Researcher: The target is UPF0122 protein CA_C1753 from Clostridiaceae: MEERIYLSMLLSTYGSLLTEKQVNVMRLYYDDDLSMPEIAELNNTTRQAIHDLIKRCHKMLLNYENKLKLVEKYKRNEDIKKDIKDKLYILKDKIQDKDNVQLIDEIEKDINSFSI

The starting binder is a nanobody, numbered sequentially along its chain: EVQLQASGGGLVQAGGSLRLSCAASRSLLDFYDMGWYRQAPGKQRELVASITTFGLTDYPDSVKGRFAISRDNAENTVYLQMNSLKPEDTAVYYCNTEDPDGRRFWGQGTQVTVSS

In silico complex, binder last:
Amino acid sequence: MEERIYLSMLLSTYGSLLTEKQVNVMRLYYDDDLSMPEIAELNNTTRQAIHDLIKRCHKMLLNYENKLKLVEKYKRNEDIKKDIKDKLYILKDKIQDKDNVQLIDEIEKDINSFSI
Amino acid sequence: EVQLQASGGGLVQAGGSLRLSCAASRSLLDFYDMGWYRQAPGKQRELVASITTFGLTDYPDSVKGRFAISRDNAENTVYLQMNSLKPEDTAVYYCNTEDPDGRRFWGQGTQVTVSS
């Protein structure tokens, strides 16, 4: 798995457990591609302070996932949802009755809205 | 727990280069960082290079500009490229990693000897 995608999932999942400054610095560095000296200037601090902040954020995010496993669980559930949708697609192709087709469409809607 | 297998040491003349490898028995994404330390006879073990899971590197001034750490997540391997080697770089080199709980795991050492 690509490390950038994994980081994005961790931030989406656990970002509310970080401070606003931590999330903002992480996004400036990884999403907006600002250099550490640029971020340091924006935050009226040193490059080393920004470097240390980013390192701490890495450790915090990985520790949360190590204990809670929410990203792992999300990925497993997305695999299951895809498998269910594939099977519903096959079933829908075989059914001609409008009431049953509508029921399949409602099941697909429920699956798409489900999150863990 | 993880097993780390370091390799690539040897004898080299001053000014030369070596590349060390450290293969991990499981995904590098499970750990906070990977690093290289060295220990010369009668000296304490010192950090030479580290890289976090999301690519943030650190080097002491004694090797900055000469050594480069990199990682290959597909091969679960971390590399240390050592250029412009000096006799002072002679030491046993160890790779290690830290998990999100703060536990450190060490590989066996590989000898680097730089002749004048």

Where does it sit?

Modeller: On a helical surface, where the target's Y6, L7, L10, I54 and L62 offer hydrophobic contact, K55 and K59 positive charge, and E3 negative charge. The nanobody reaches it mainly through its CDR loops. All structures and binding effects here are computed, not measured.

Researcher: Binder Y32 in CDR1 touches target K59, and L56 in CDR2 lies against target M36, H51, I54 and K55. How does binding shift, if at all, with Y32R/L56F?

Modeller: Predicted binding shifts sharply downward, with no reliable placement on the target. Arginine may repel K59, or phenylalanine may crowd leucine's niche.

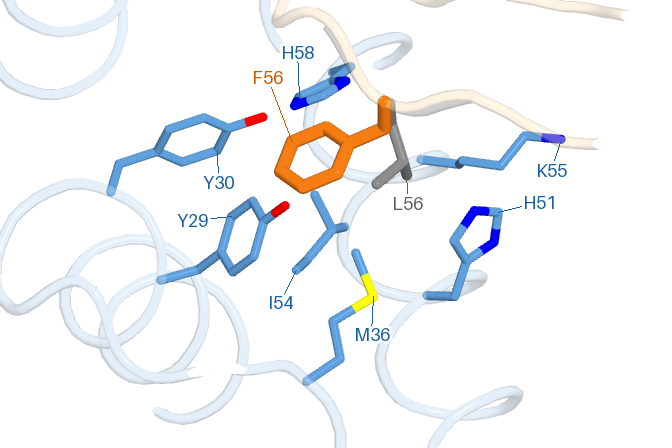
L56F overlaid on the earlier pose near target M36, H51, I54 and K55, with the old side chain gray, the new one orange and target residues blue. In every panel, a dashed line is a polar contact in that particular model; the discussion ignores those that don't recur across predictions.

Researcher: Binder T53 in CDR2 touches target L62. Does T53R weaken the interaction?

Modeller: Yes, greatly, in the prediction, and no convincing complex forms. The contacts don't explain why arginine fails in this sequence.

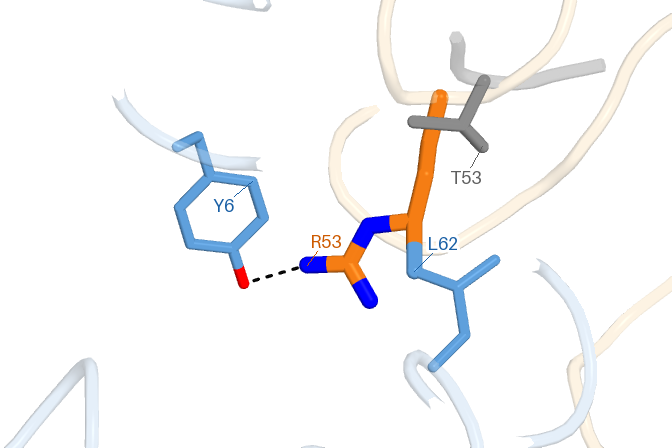
T53R with target Y6 and L62.

Researcher: Binder L29 in CDR1 meets target M1, E3 and Y6, while D58 in CDR2 touches target H51 and forms a salt bridge with K55. Is L29D/D58K a stronger binder?

Modeller: No, it's predicted to be far weaker, with no settled position. Each change could bring like charges together, aspartate near target E3 and lysine near target K55.

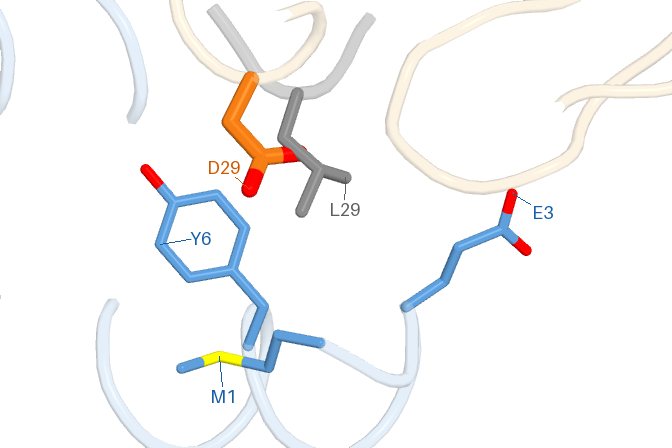
L29D with target M1, E3 and Y6.

Researcher: Binder D33 in CDR1 has no steady target contact. Which way does D33E move binding?

Modeller: Predicted binding stays about level. The longer side chain reaches a salt bridge with target K55, and binder L56 gains contact with target H58. Since binder D58 already pairs with K55, another partner may add little. The starting design remains the current lead.

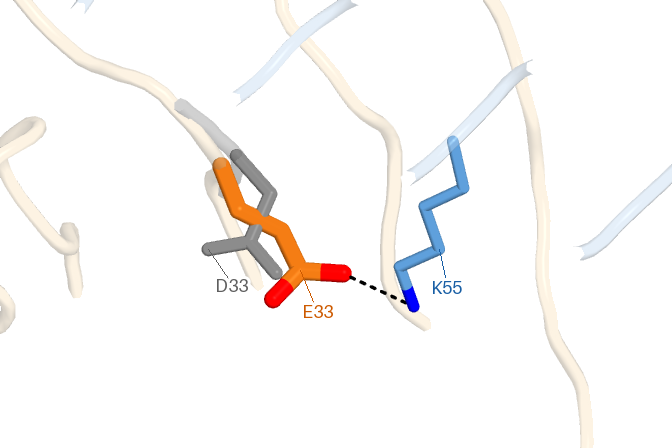
D33E with target K55.

Researcher: Back to binder Y32, against target K59, and L56, in its niche by target M36 and I54. Does Y32K/L56Y weaken the interaction?

Modeller: Yes, the modelled interaction is much weaker, and its geometry is uncertain. Again a positive charge near K59 comes with a bulky ring at binder position 56, so either could be responsible.

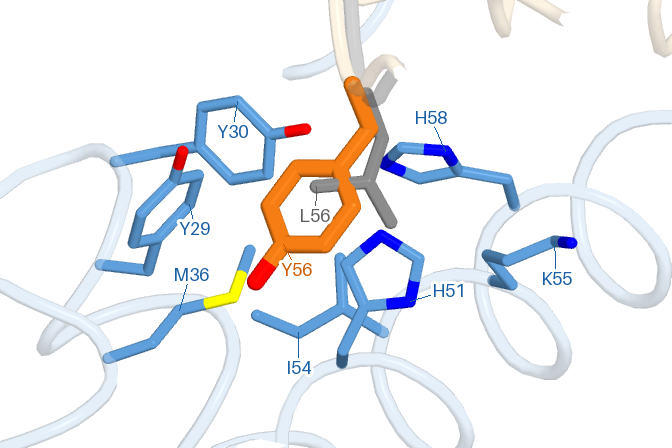
L56Y overlaid on the earlier pose near target M36, H51, I54 and K55.

Researcher: D58E lengthens the binder residue that meets target H51 and K55. Is that variant stronger?

Modeller: No, it's expected to be far weaker, and it finds no dependable fit. The charge is unchanged, which suggests that aspartate's short reach matters here.

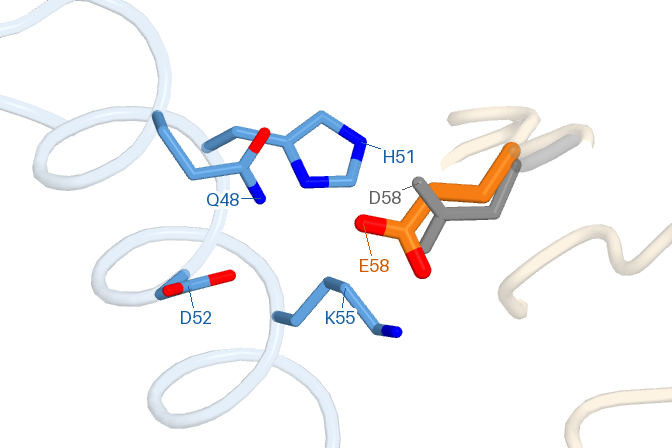
D58E overlaid on the earlier pose near target Q48, H51, D52 and K55.

Researcher: Binder P100 in CDR3 rests against target L62, N63 and N66, with a backbone hydrogen bond to N63. Does binding shift with P100H?

Modeller: Not appreciably, by the prediction. Histidine keeps only the N66 contact, and binder D101 loses its hydrogen bond to that residue. These contacts seem dispensable, but the change isn't kept.

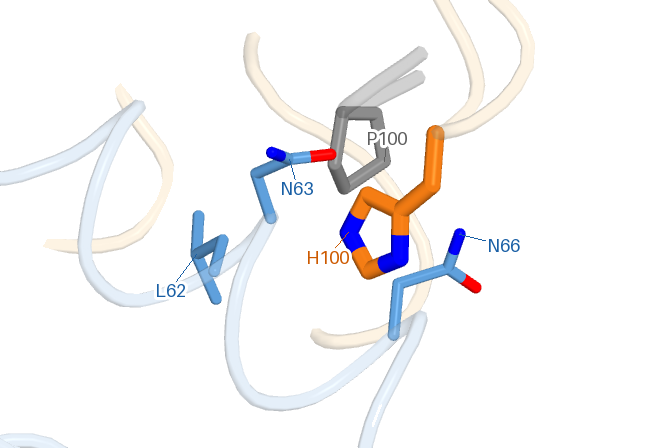
P100H with target L62, N63 and N66.

Researcher: Binder F54 in CDR2 sits among target E3, Y6, L7, L10, H58 and L62, with a backbone hydrogen bond to target Y30. Does F54H/P100L, which also replaces the proline by target N63, weaken the interaction?

Modeller: Yes, severely, in the model, leaving no trustworthy arrangement. A smaller, polar ring probably suits that hydrophobic pocket poorly, though P100L may contribute.

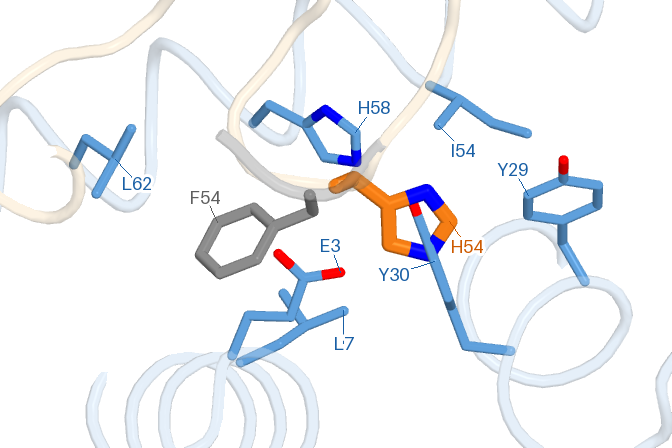
F54H overlaid on the earlier pose near target L7, Y30, H58 and L62.

Researcher: Binder T52 in CDR2 touches target K55 and hydrogen-bonds to target H58. Is T52E a stronger binder?

Modeller: Yes, it's predicted to be stronger, and it becomes the current lead. Glutamate keeps both interactions and also lies against H58. Binder Y32 gains a hydrogen bond to target N63, and binder L56 reaches H58. The contact with target M1 goes, as do the hydrogen bonds to target Y30 and N66. A longer, acidic side chain plausibly suits this basic patch, although no salt bridge appears.

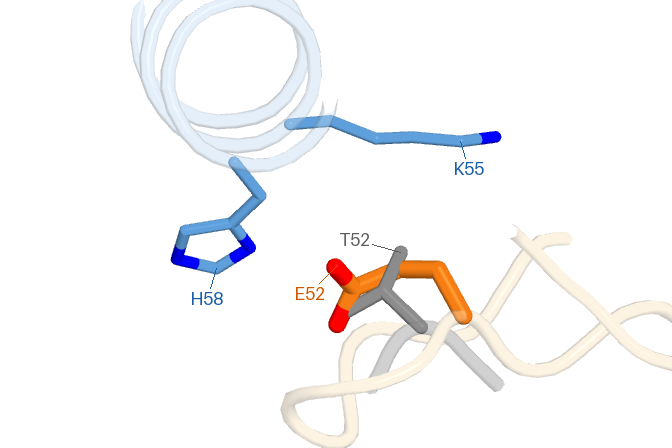
T52E with target K55 and H58.

Researcher: Binder E52 now lies against target K55 and H58, and F54 fills the pocket by target L7 and L10. How does binding shift with E52P/F54T?

Modeller: The prediction falls steeply, with no clear docking position. Proline cannot make glutamate's hydrogen bond and may distort the loop, while threonine would leave much of the pocket empty.

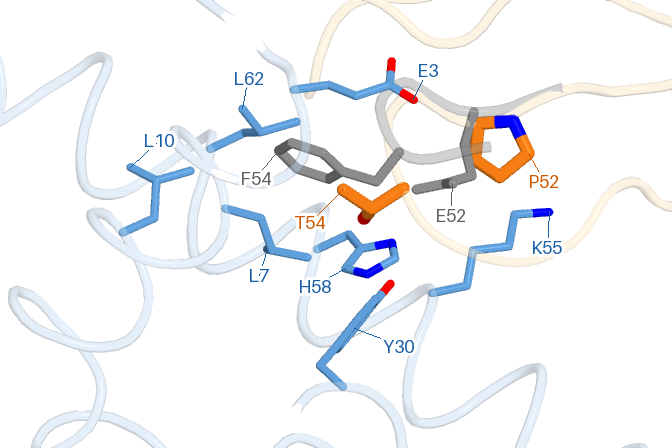
E52P/F54T overlaid on the earlier pose near target L7, L10, K55, H58 and L62.

Researcher: In the current lead, binder D33 has no steady partner and T53 touches target L62. Does D33E/T53R weaken the interaction?

Modeller: No, the predicted interaction tightens, and this becomes the current lead. Binder E33 forms a salt bridge with target K55. Binder R53 forms one with target E3 and lies along target Y6 and L62. Binder D58 gains contact with target H51, and D101 regains its bond to target N66. Binder Y32 loses its bond to target N63, while F54 and framework N73 let go of target E3.

Matching charges at both spots may explain the gain. Yet in the starting design D33E was neutral and T53R very harmful, so the benefit seems to depend on the pairing, on E52, or on both.

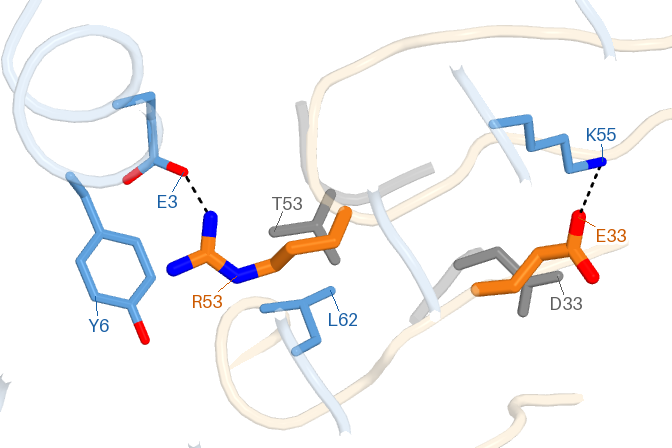
D33E/T53R with target E3, Y6, K55 and L62.

Researcher: Binder L29 now only grazes target E3, while F54 contacts target Y6, L7, L10, H58 and L62. Is L29N/F54R stronger?

Modeller: No, it's modelled as far weaker, without a credible complex. Burying arginine's charge among leucines is the likelier cause, though the changes aren't separated.

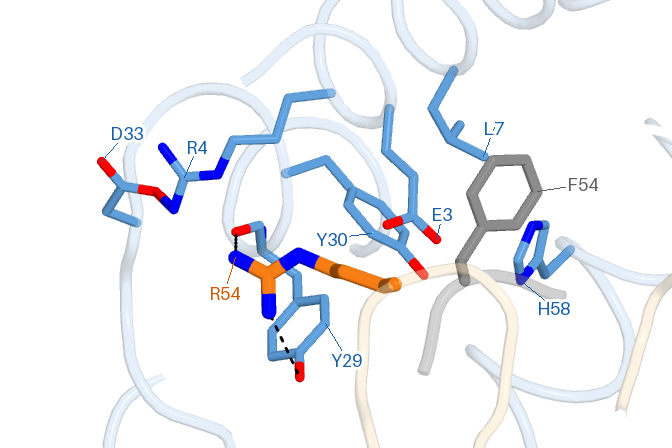
F54R with target E3, L7, Y30 and H58.

Researcher: What shift comes from L29F alone, replacing the binder leucine that brushes target E3?

Modeller: Essentially none is predicted. The ring makes fuller contact with E3, but apparently gains little at this polar edge. The current lead stays.

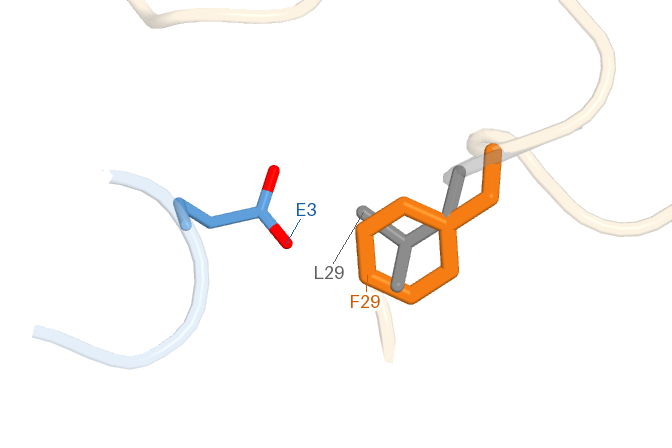
L29F with target E3.

Researcher: Binder L56 nestles against target M36, H51, I54, K55 and H58. Does L56P weaken the interaction?

Modeller: Yes, predicted binding drops drastically, and the placement becomes unreliable. Proline probably fills the niche less well and strains the loop beside binder T57, whose backbone bonds to target H51.

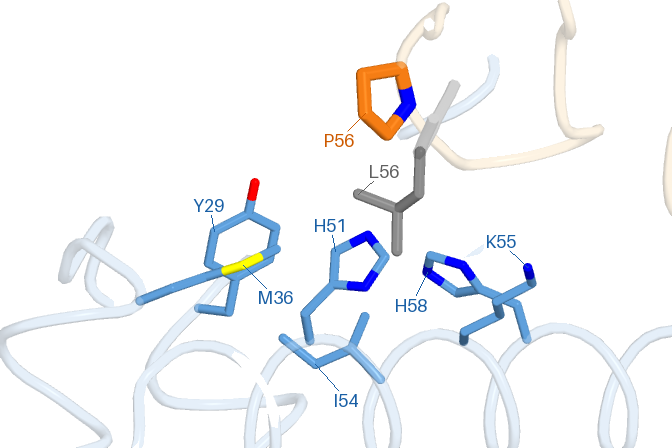
L56P with target M36, H51, I54, K55 and H58.

Researcher: F54Y adds a hydroxyl to the binder ring lying among target Y6, L7, L10, H58 and L62. Is this a stronger binder?

Modeller: No, it's predicted to be much weaker. Tyrosine keeps target L7, H58 and L62 and picks up E3, but loses Y6 and L10. Binder D58 also loses its hydrogen bond and contact with target H51. The pocket seems not to accommodate a polar tip, and the ring may be displaced.

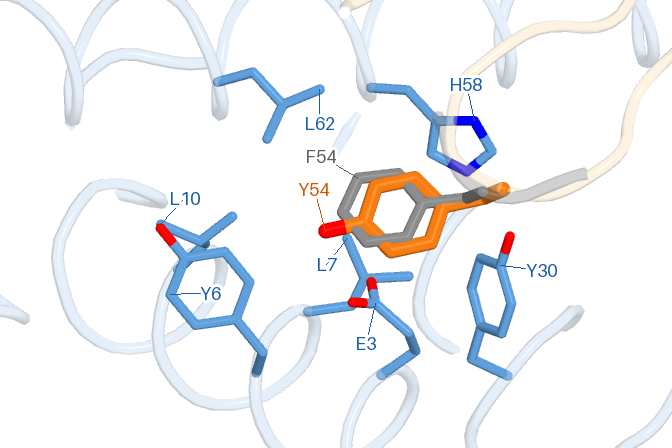
F54Y with target E3, Y6, L7, L10, H58 and L62.

Researcher: Binder L29 skims target E3, while R53 pairs with that glutamate and touches target Y6 and L62. Where does L29R/R53N take binding?

Modeller: Downward, in the prediction. Binder N53 keeps only target L62, and R29 just brushes target E2. Binder N73 regains its bond to target E3, while D58 loses some contact with target H51. Losing R53's salt bridge and Y6 contact is a plausible cause, but L29R could share the blame.

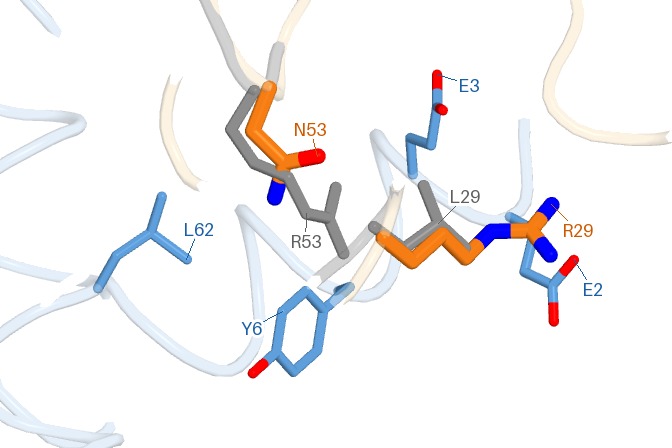
L29R/R53N with target E2, E3, Y6 and L62.

Researcher: Binder Y32 lies against target K55 and K59. Does Y32L weaken the interaction?

Modeller: No, the computed interaction is essentially unaffected. Leucine keeps target K59 and trades K55 for L62, while binder D58 loses some contact with target H51. An uncharged, nonaromatic side chain seems sufficient here, but the current lead stays.

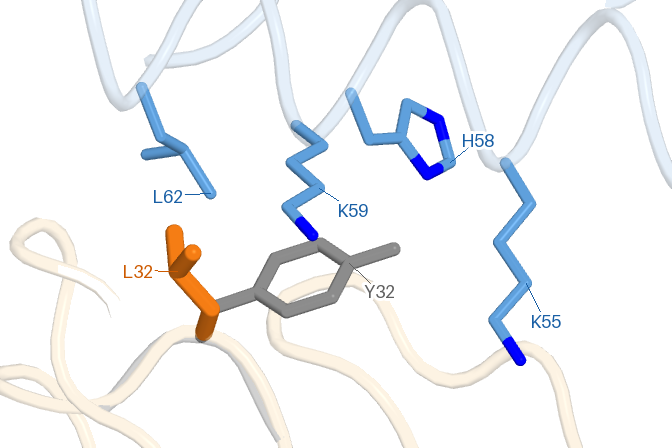
Y32L with target K55, H58, K59 and L62.

Researcher: Binder L56 occupies its niche by target M36 and I54. Binder D58 bonds to target H51 and K55, despite the like charge of target D52 nearby. Is L56S/D58L stronger?

Modeller: No, it's expected to be far weaker, with no well-defined complex. Serine gives up hydrophobic bulk and leucine cannot form the salt bridge, which together probably outweigh any relief from repulsion.

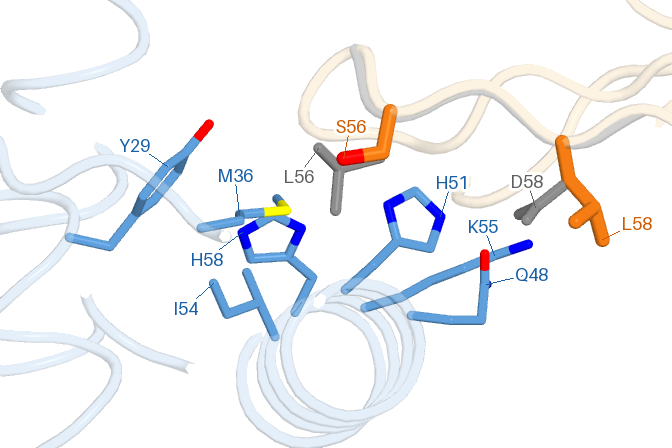
L56S/D58L overlaid on the earlier pose near target M36, H51, I54 and K55.

Researcher: Which design is best overall?

Modeller: The one carrying D33E/T52E/T53R. It's predicted to bind far better than the start, with a confidently modelled interface: EVQLQASGGGLVQAGGSLRLSCAASRSLLDFYEMGWYRQAPGKQRELVASIERFGLTDYPDSVKGRFAISRDNAENTVYLQMNSLKPEDTAVYYCNTEDPDGRRFWGQGTQVTVSS

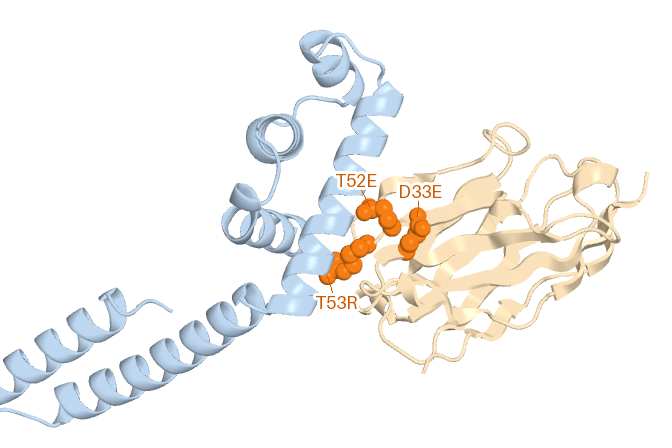
The final complex, with the target pale blue, the binder pale orange and side chains that differ from the start as orange spheres.

Researcher: What does this target want from a binder?

Modeller: The predictions favor a hydrophobic core in CDR2 with matched charges around it. Binder F54 fills the pocket by target Y6, L7, L10 and L62, and L56 fits beside target M36 and I54. Every variant replacing either fares far worse, though only F54Y and L56P isolate those positions.

They also favor acidic binder residues facing target K55 and H58: glutamate at 52, glutamate at 33 and specifically aspartate at 58. Binder E98 pairs with target K59 throughout the leading designs' ends, start and final, but is never varied. Arginine at binder position 53 complements target E3, with a predicted benefit only alongside E33 and E52.

Binder positions 29, 32 and 100 tolerate phenylalanine, leucine and histidine, respectively, without gain. The predictions argue against polar groups at 54, proline at 56, a longer acid at 58 and, less certainly, bulky rings at 56 or positive charges facing the target's lysines.